User: The target is a bacterial calcineurin-like phosphoesterase domain-containing protein.

Target sequence: MYIAQLSDLHYVPPPGLLYGRVDTAAALETALARLAALQPRPDLLLISGDLVDRGSPAEYRSLAAQLATTGIPLALLPGNHDHRQHLQAAFPDQAWSGPRCHQRRELTGGTLLLLDSLVPGHEYGEITPDTLAWLDASCPTDRRVLLALHHPPFPVGIPGMDAINCRGAALLESWLNRHPQVEAVLCGHVHRFISTRFADRPALTAPSPAHQIALDLQGPPGDLAYTLEPGGLLLHLWAPGRSLISHYLPCTPAPVQRYRDL

Starting nanobody, numbered sequentially: EVQLVESGGRLVRTGGSLRLSCAASGRLSDDYMTGWFRQAPGKEREVVAAINVAGDVTWHADFVKGRFTISRDNAKNTVYLQMNSLKPEDTAVYYCAAFRASGDYRLADYWGQGTQVTVSS

All structures and binding effects here are computed predictions, not experimental findings.

Binder Phe99, in CDR3, rests against target Pro221 and Gly222. How does Phe99 to Tyr alter recognition?

Model: Predicted recognition improves, and this design becomes the parent. Tyr99 stays against target Pro221 and hydrogen-bonds to its backbone. The added hydroxyl probably explains the gain, anchoring the ring to an exposed loop.

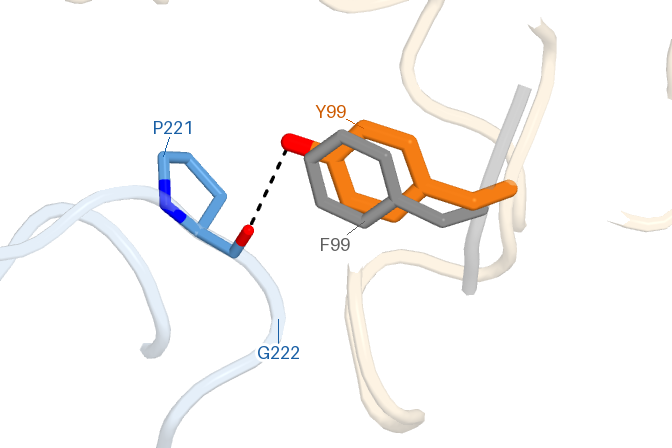
Phe99 to Tyr beside target Pro221 and Gly222, with the old side chain gray, the new one orange and target residues blue. Dashes in these pictures mark polar contacts in a single prediction; the discussion ignores those that don't recur across predictions.

User: Binder Val57 in CDR2 touches target Asp162 and Ala163. In CDR3, Gly103 grazes target Gly222 and Asp223, while Tyr105 contacts target Pro220, Gly222 and Asp223. Do Val57 to Leu, Gly103 to Glu and Tyr105 to Met help or hurt?

Model: They hurt predicted binding, so the parent stays. Leu57 keeps the same neighbours, but Met105 loses target Asp223, and Glu103 brings negative charge toward that acidic residue's loop. Either could contribute.

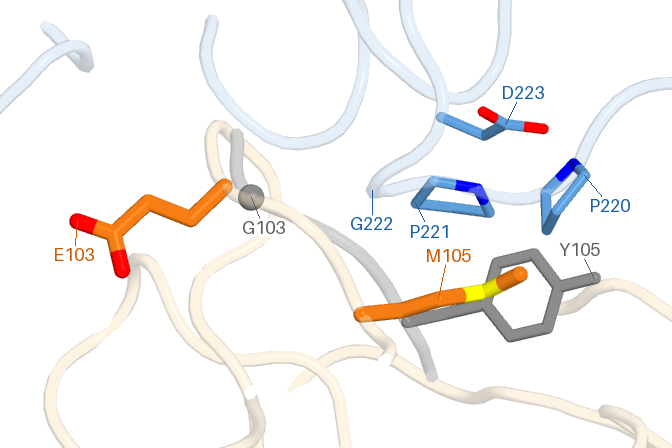
Tyr105 to Met and Gly103 to Glu, with target Pro220 through Asp223.

User: Binder Asp31 in CDR1 hydrogen-bonds to target His122 and touches Tyr124. Binder Tyr99 bonds to target Pro221, and binder Gly103 skims the same loop. Do Asp31 to Glu, Tyr99 to Phe and Gly103 to Asp sacrifice binding strength?

Model: Yes, predicted strength falls sharply. No reliable pose emerges, so contacts cannot explain it. Removing the useful hydroxyl at position 99 probably accounts for part of the loss.

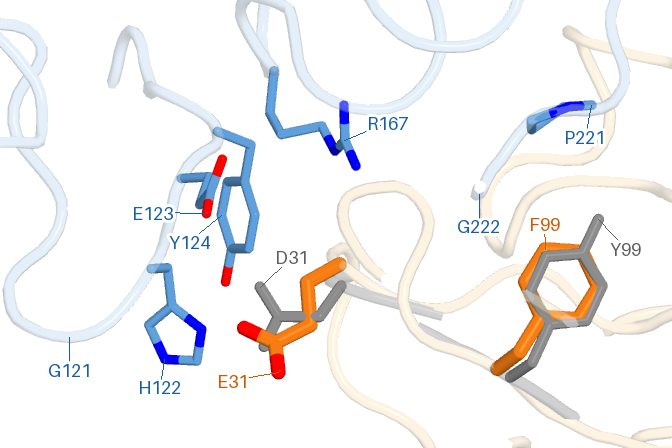
Asp31 to Glu and Tyr99 to Phe, with target His122, Tyr124 and Pro221.

User: Binder Asp30 touches target Tyr124 and has a backbone hydrogen bond with Arg167. Binder Asp31 bonds to target His122, and binder Ala101 pairs backbones with target Gly222. How do Asp30 to Tyr, Asp31 to Phe and Ala101 to Met alter recognition?

Model: Modelled recognition worsens greatly, and the binder cannot be placed with confidence. Three larger side chains may crowd the interface, but none can be blamed individually.

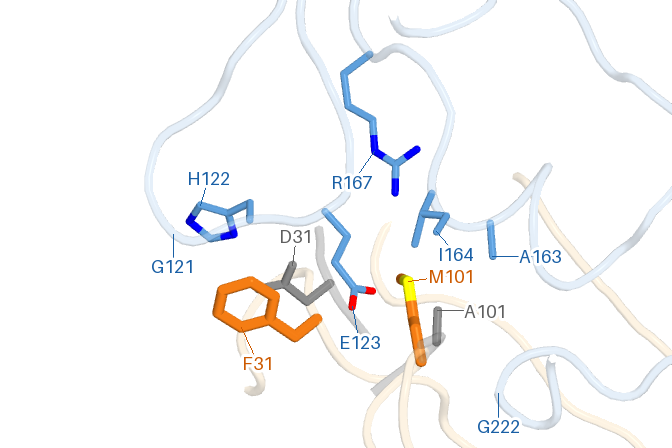
Ala101 to Met and Asp31 to Phe, with target His122, Ala163, Ile164 and Gly222.

User: Binder Asp30 contacts target Tyr124 and Arg167, binder Met33 meets target Pro221, and binder Tyr105 lies along that proline's loop. Do Asp30 to Tyr, Met33 to Ile and Tyr105 to Ile help or hurt?

Model: They help in the prediction, and all three enter the parent. Tyr30 lies against target Tyr124 and Arg167, Ile33 against target Pro221, and Ile105 against target Pro220 and Asp223. Binder Asp31 also gains a bond to the backbone of target Glu123. An aromatic ring plausibly suits the flat tyrosine and arginine groups, and branched aliphatic chains the prolines, though the credit cannot be divided.

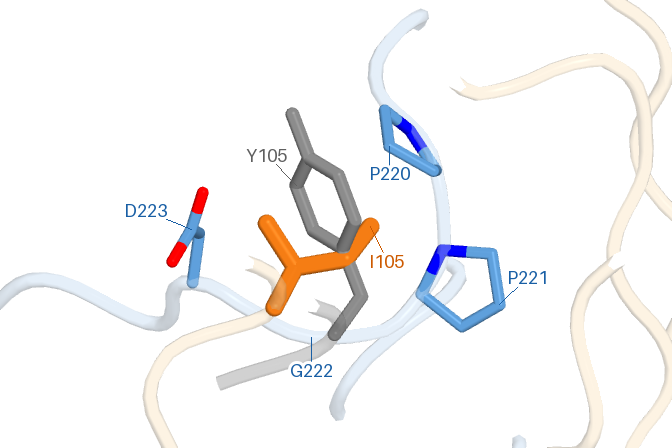
Tyr105 to Ile, with target Pro220 through Asp223.

User: Binder Asp31 now bonds to target His122 and Glu123, while binder Ile105 touches target Pro220 and Asp223. Do Asp31 to Tyr and Ile105 to Tyr sacrifice strength?

Model: Yes, much of the predicted strength is lost. Tyr31 still touches target His122 and Tyr124 but makes neither hydrogen bond, and binder Asp56 loses its salt bridge to target Arg167. Tyr105 keeps its neighbours and features in earlier parents, so position 31 is the likelier cause.

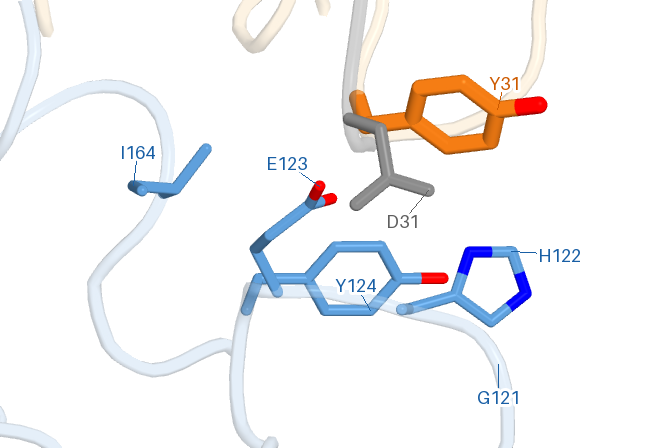
Asp31 to Tyr, with target His122, Glu123 and Tyr124.

User: Binder Asp104 in CDR3 sits near target Asp223, another negative charge. How does Asp104 to Glu alter recognition?

Model: Predicted recognition is essentially unchanged, and the parent keeps Asp104. Glu104 only brushes target Asp223. Lengthening a peripheral side chain while keeping its charge seems to matter little.

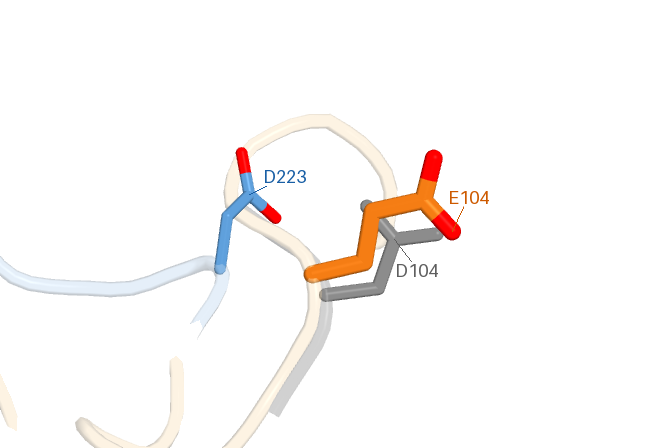
Asp104 to Glu, with target Asp223.

User: Binder Tyr30 leans on target Tyr124 and Arg167, and binder Asp56 in CDR2 forms a salt bridge with that arginine. Do Tyr30 to Met and Asp56 to Tyr help or hurt?

Model: They hurt computed binding. Met30 retains both partners, while Tyr56 touches and hydrogen-bonds to target Asn165. That bond apparently cannot make up for losing the salt bridge, the ring at position 30, or both.

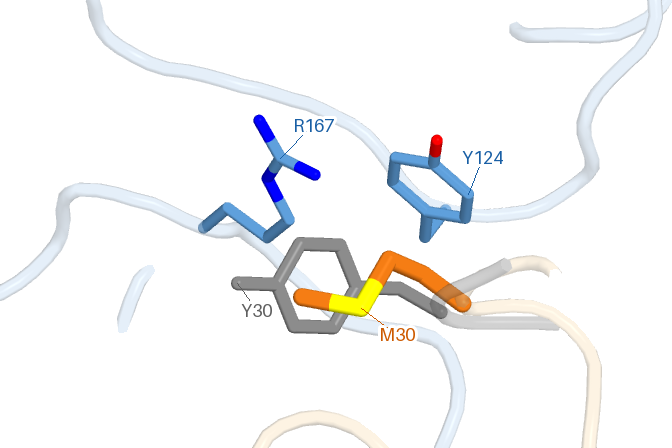
Tyr30 to Met, with target Tyr124 and Arg167.

User: Binder Ala54 in CDR2 touches target Arg167. Binder Asp104 is near target Asp223, and binder Ile105 meets target Pro220 and Asp223. Do Ala54 to Glu, Asp104 to Met and Ile105 to His sacrifice strength?

Model: Yes, expected strength drops steeply. Glu54 gains a salt bridge to target Arg167, but neither Met104 nor His105 keeps a lasting contact. Loosening this part of CDR3 probably outweighs the new charge pair.

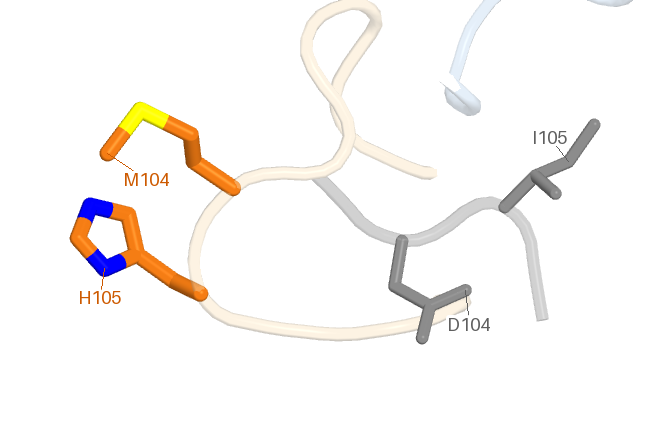
Ile105 to His and Asp104 to Met, with the old binder laid onto the new pose and no target residues drawn.

User: Binder Ile33 rests on target Pro221, and binder Ala101 lightly touches target residues including Ala163, Ile164 and Gly222. How do Ile33 to Leu and Ala101 to Lys alter recognition?

Model: Predicted recognition becomes far worse, with no dependable pose. Ala101 lies between a target helix and loop, where a long, charged lysine may not fit, although Leu33 could also contribute.

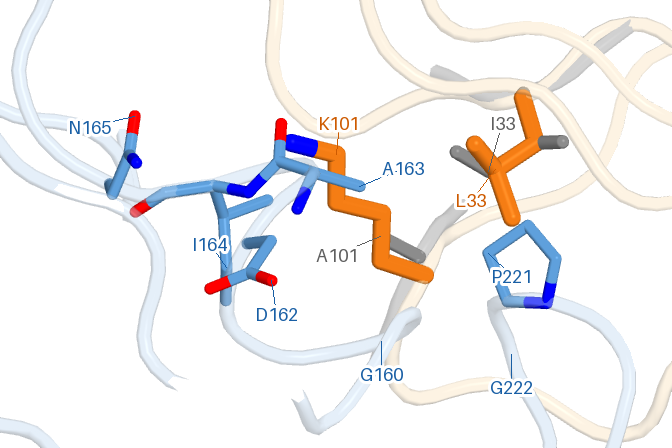
Ala101 to Lys and Ile33 to Leu, laid onto the parent's pose, with target Ala163, Ile164, Pro221 and Gly222.

User: Binder Asp104 remains near target Asp223, while binder Leu107, also in CDR3, has no stable target contact. Do Asp104 to Asn and Leu107 to Lys help or hurt?

Model: They help predicted binding, and both join the parent. Asn104 grazes target Gly222, and Lys107 finds no steady partner. Both make the binder less negative, which may ease repulsion from this acidic site. Direct contacts explain little, and neither substitution is tested alone.

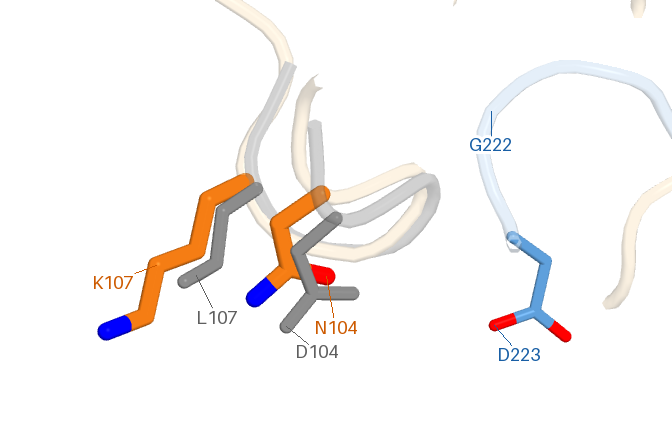
Asp104 to Asn and Leu107 to Lys, with target Gly222 and Asp223.

User: Binder Tyr99 bonds to the backbone of target Pro221 and presses on Gly222, which binder Gly103 just reaches. Do Tyr99 to Leu and Gly103 to Gln sacrifice strength?

Model: Yes, the modelled loss is large. Both new residues merely skim the target loop, and Leu99 cannot supply the hydrogen bond. This fits the earlier advantage of tyrosine over phenylalanine, though replacing the flexible glycine may also strain CDR3.

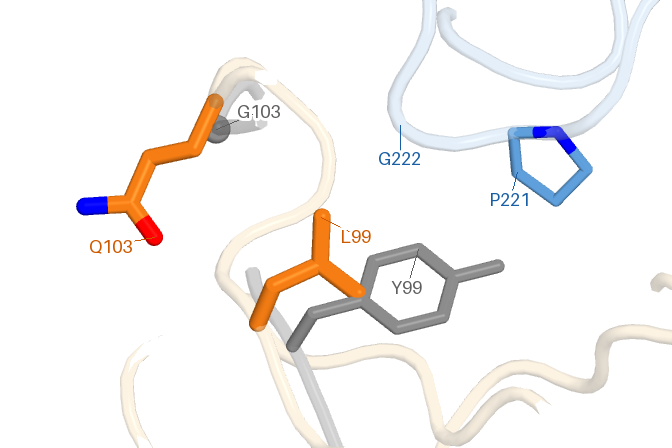
Tyr99 to Leu and Gly103 to Gln, with target Pro221 and Gly222.

User: Binder Asp31 bonds to target His122 and the Glu123 backbone, and touches Tyr124. How does Asp31 to Ala alter recognition?

Model: Computed recognition worsens greatly. Ala31 keeps only target Tyr124, and the salt bridge from binder Asp56 to target Arg167 disappears too. This lone substitution shows that Asp31 matters, probably because its short carboxylate side chain fastens CDR1 through hydrogen bonds.

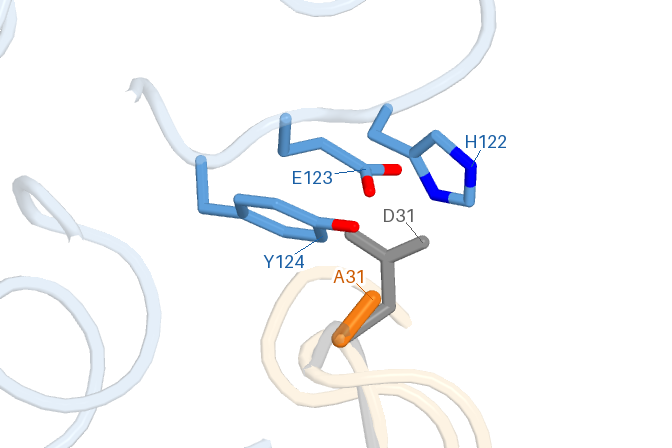
Asp31 to Ala, with target His122, Glu123 and Tyr124.

User: The parent's Asp31 holds those same bonds, its Asn52 in CDR2 brushes target Ala163, and its Gly103 grazes target Gly222. Do Asp31 to Tyr, Asn52 to Phe and Gly103 to Ala help or hurt?

Model: They hurt predicted binding severely, leaving no trustworthy pose to inspect. Losing Asp31 is a plausible cause, but the other substitutions may add to it.

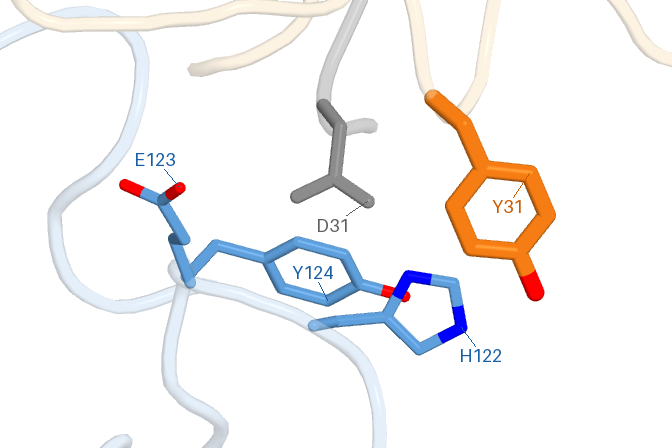
Asp31 to Tyr, laid onto the parent's pose, with target His122, Glu123 and Tyr124.

User: Binder Asp56 pairs with target Arg167, and binder Ser102 in CDR3 hydrogen-bonds to target Glu123. Do Asp56 to Gly and Ser102 to Pro sacrifice strength?

Model: Yes, predicted strength is far lower and the pose is uncertain. Neither replacement can make the old side-chain bond, and both could reshape their loops, so either may be responsible.

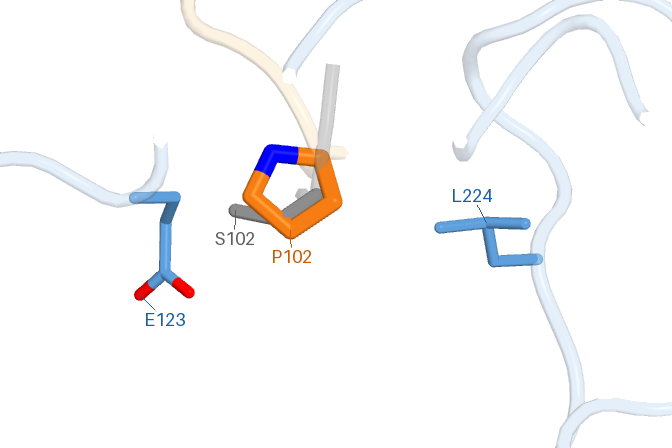
Ser102 to Pro, with target Glu123 and Leu224.

User: Which design is best overall?

Model: The parent from the eleventh trial, which is predicted to bind far better than the start. It carries Asp30 to Tyr, Met33 to Ile, Phe99 to Tyr, Asp104 to Asn, Tyr105 to Ile and Leu107 to Lys.

Final sequence: EVQLVESGGRLVRTGGSLRLSCAASGRLSYDYITGWFRQAPGKEREVVAAINVAGDVTWHADFVKGRFTISRDNAKNTVYLQMNSLKPEDTAVYYCAAYRASGNIRKADYWGQGTQVTVSS

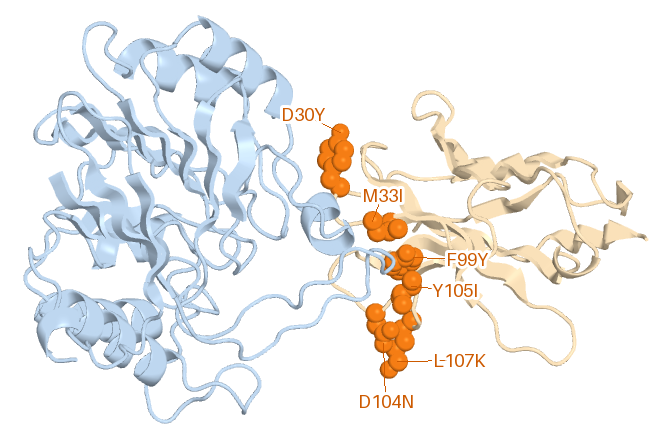
The whole final complex, with the target pale blue, the binder pale orange and side chains that differ from the start as orange spheres.

User: What does this target want from a binder?

Model: Along the target's Gln218 to Asp223 loop, the predictions favor nonpolar packing combined with hydrogen bonds to its backbone. Binder Ile33, Ala50, Ile105 and the never-varied Trp59 cover the prolines, while Trp59, Tyr99 and the backbones of Ala101 and Ile105 supply the bonds.

Around target His122 to Tyr124, they favor short polar side chains, binder Asp31 and Ser102. At target Arg167, they favor an aromatic at binder position 30 and an acid at 56. A less negative CDR3 also appears useful.

The predictions argue most clearly against replacing binder Asp31 or removing the Tyr99 hydroxyl. Bulk at binder position 101, histidine at 105 and replacements for Gly103 also look unfavorable, though that evidence comes only from combined substitutions.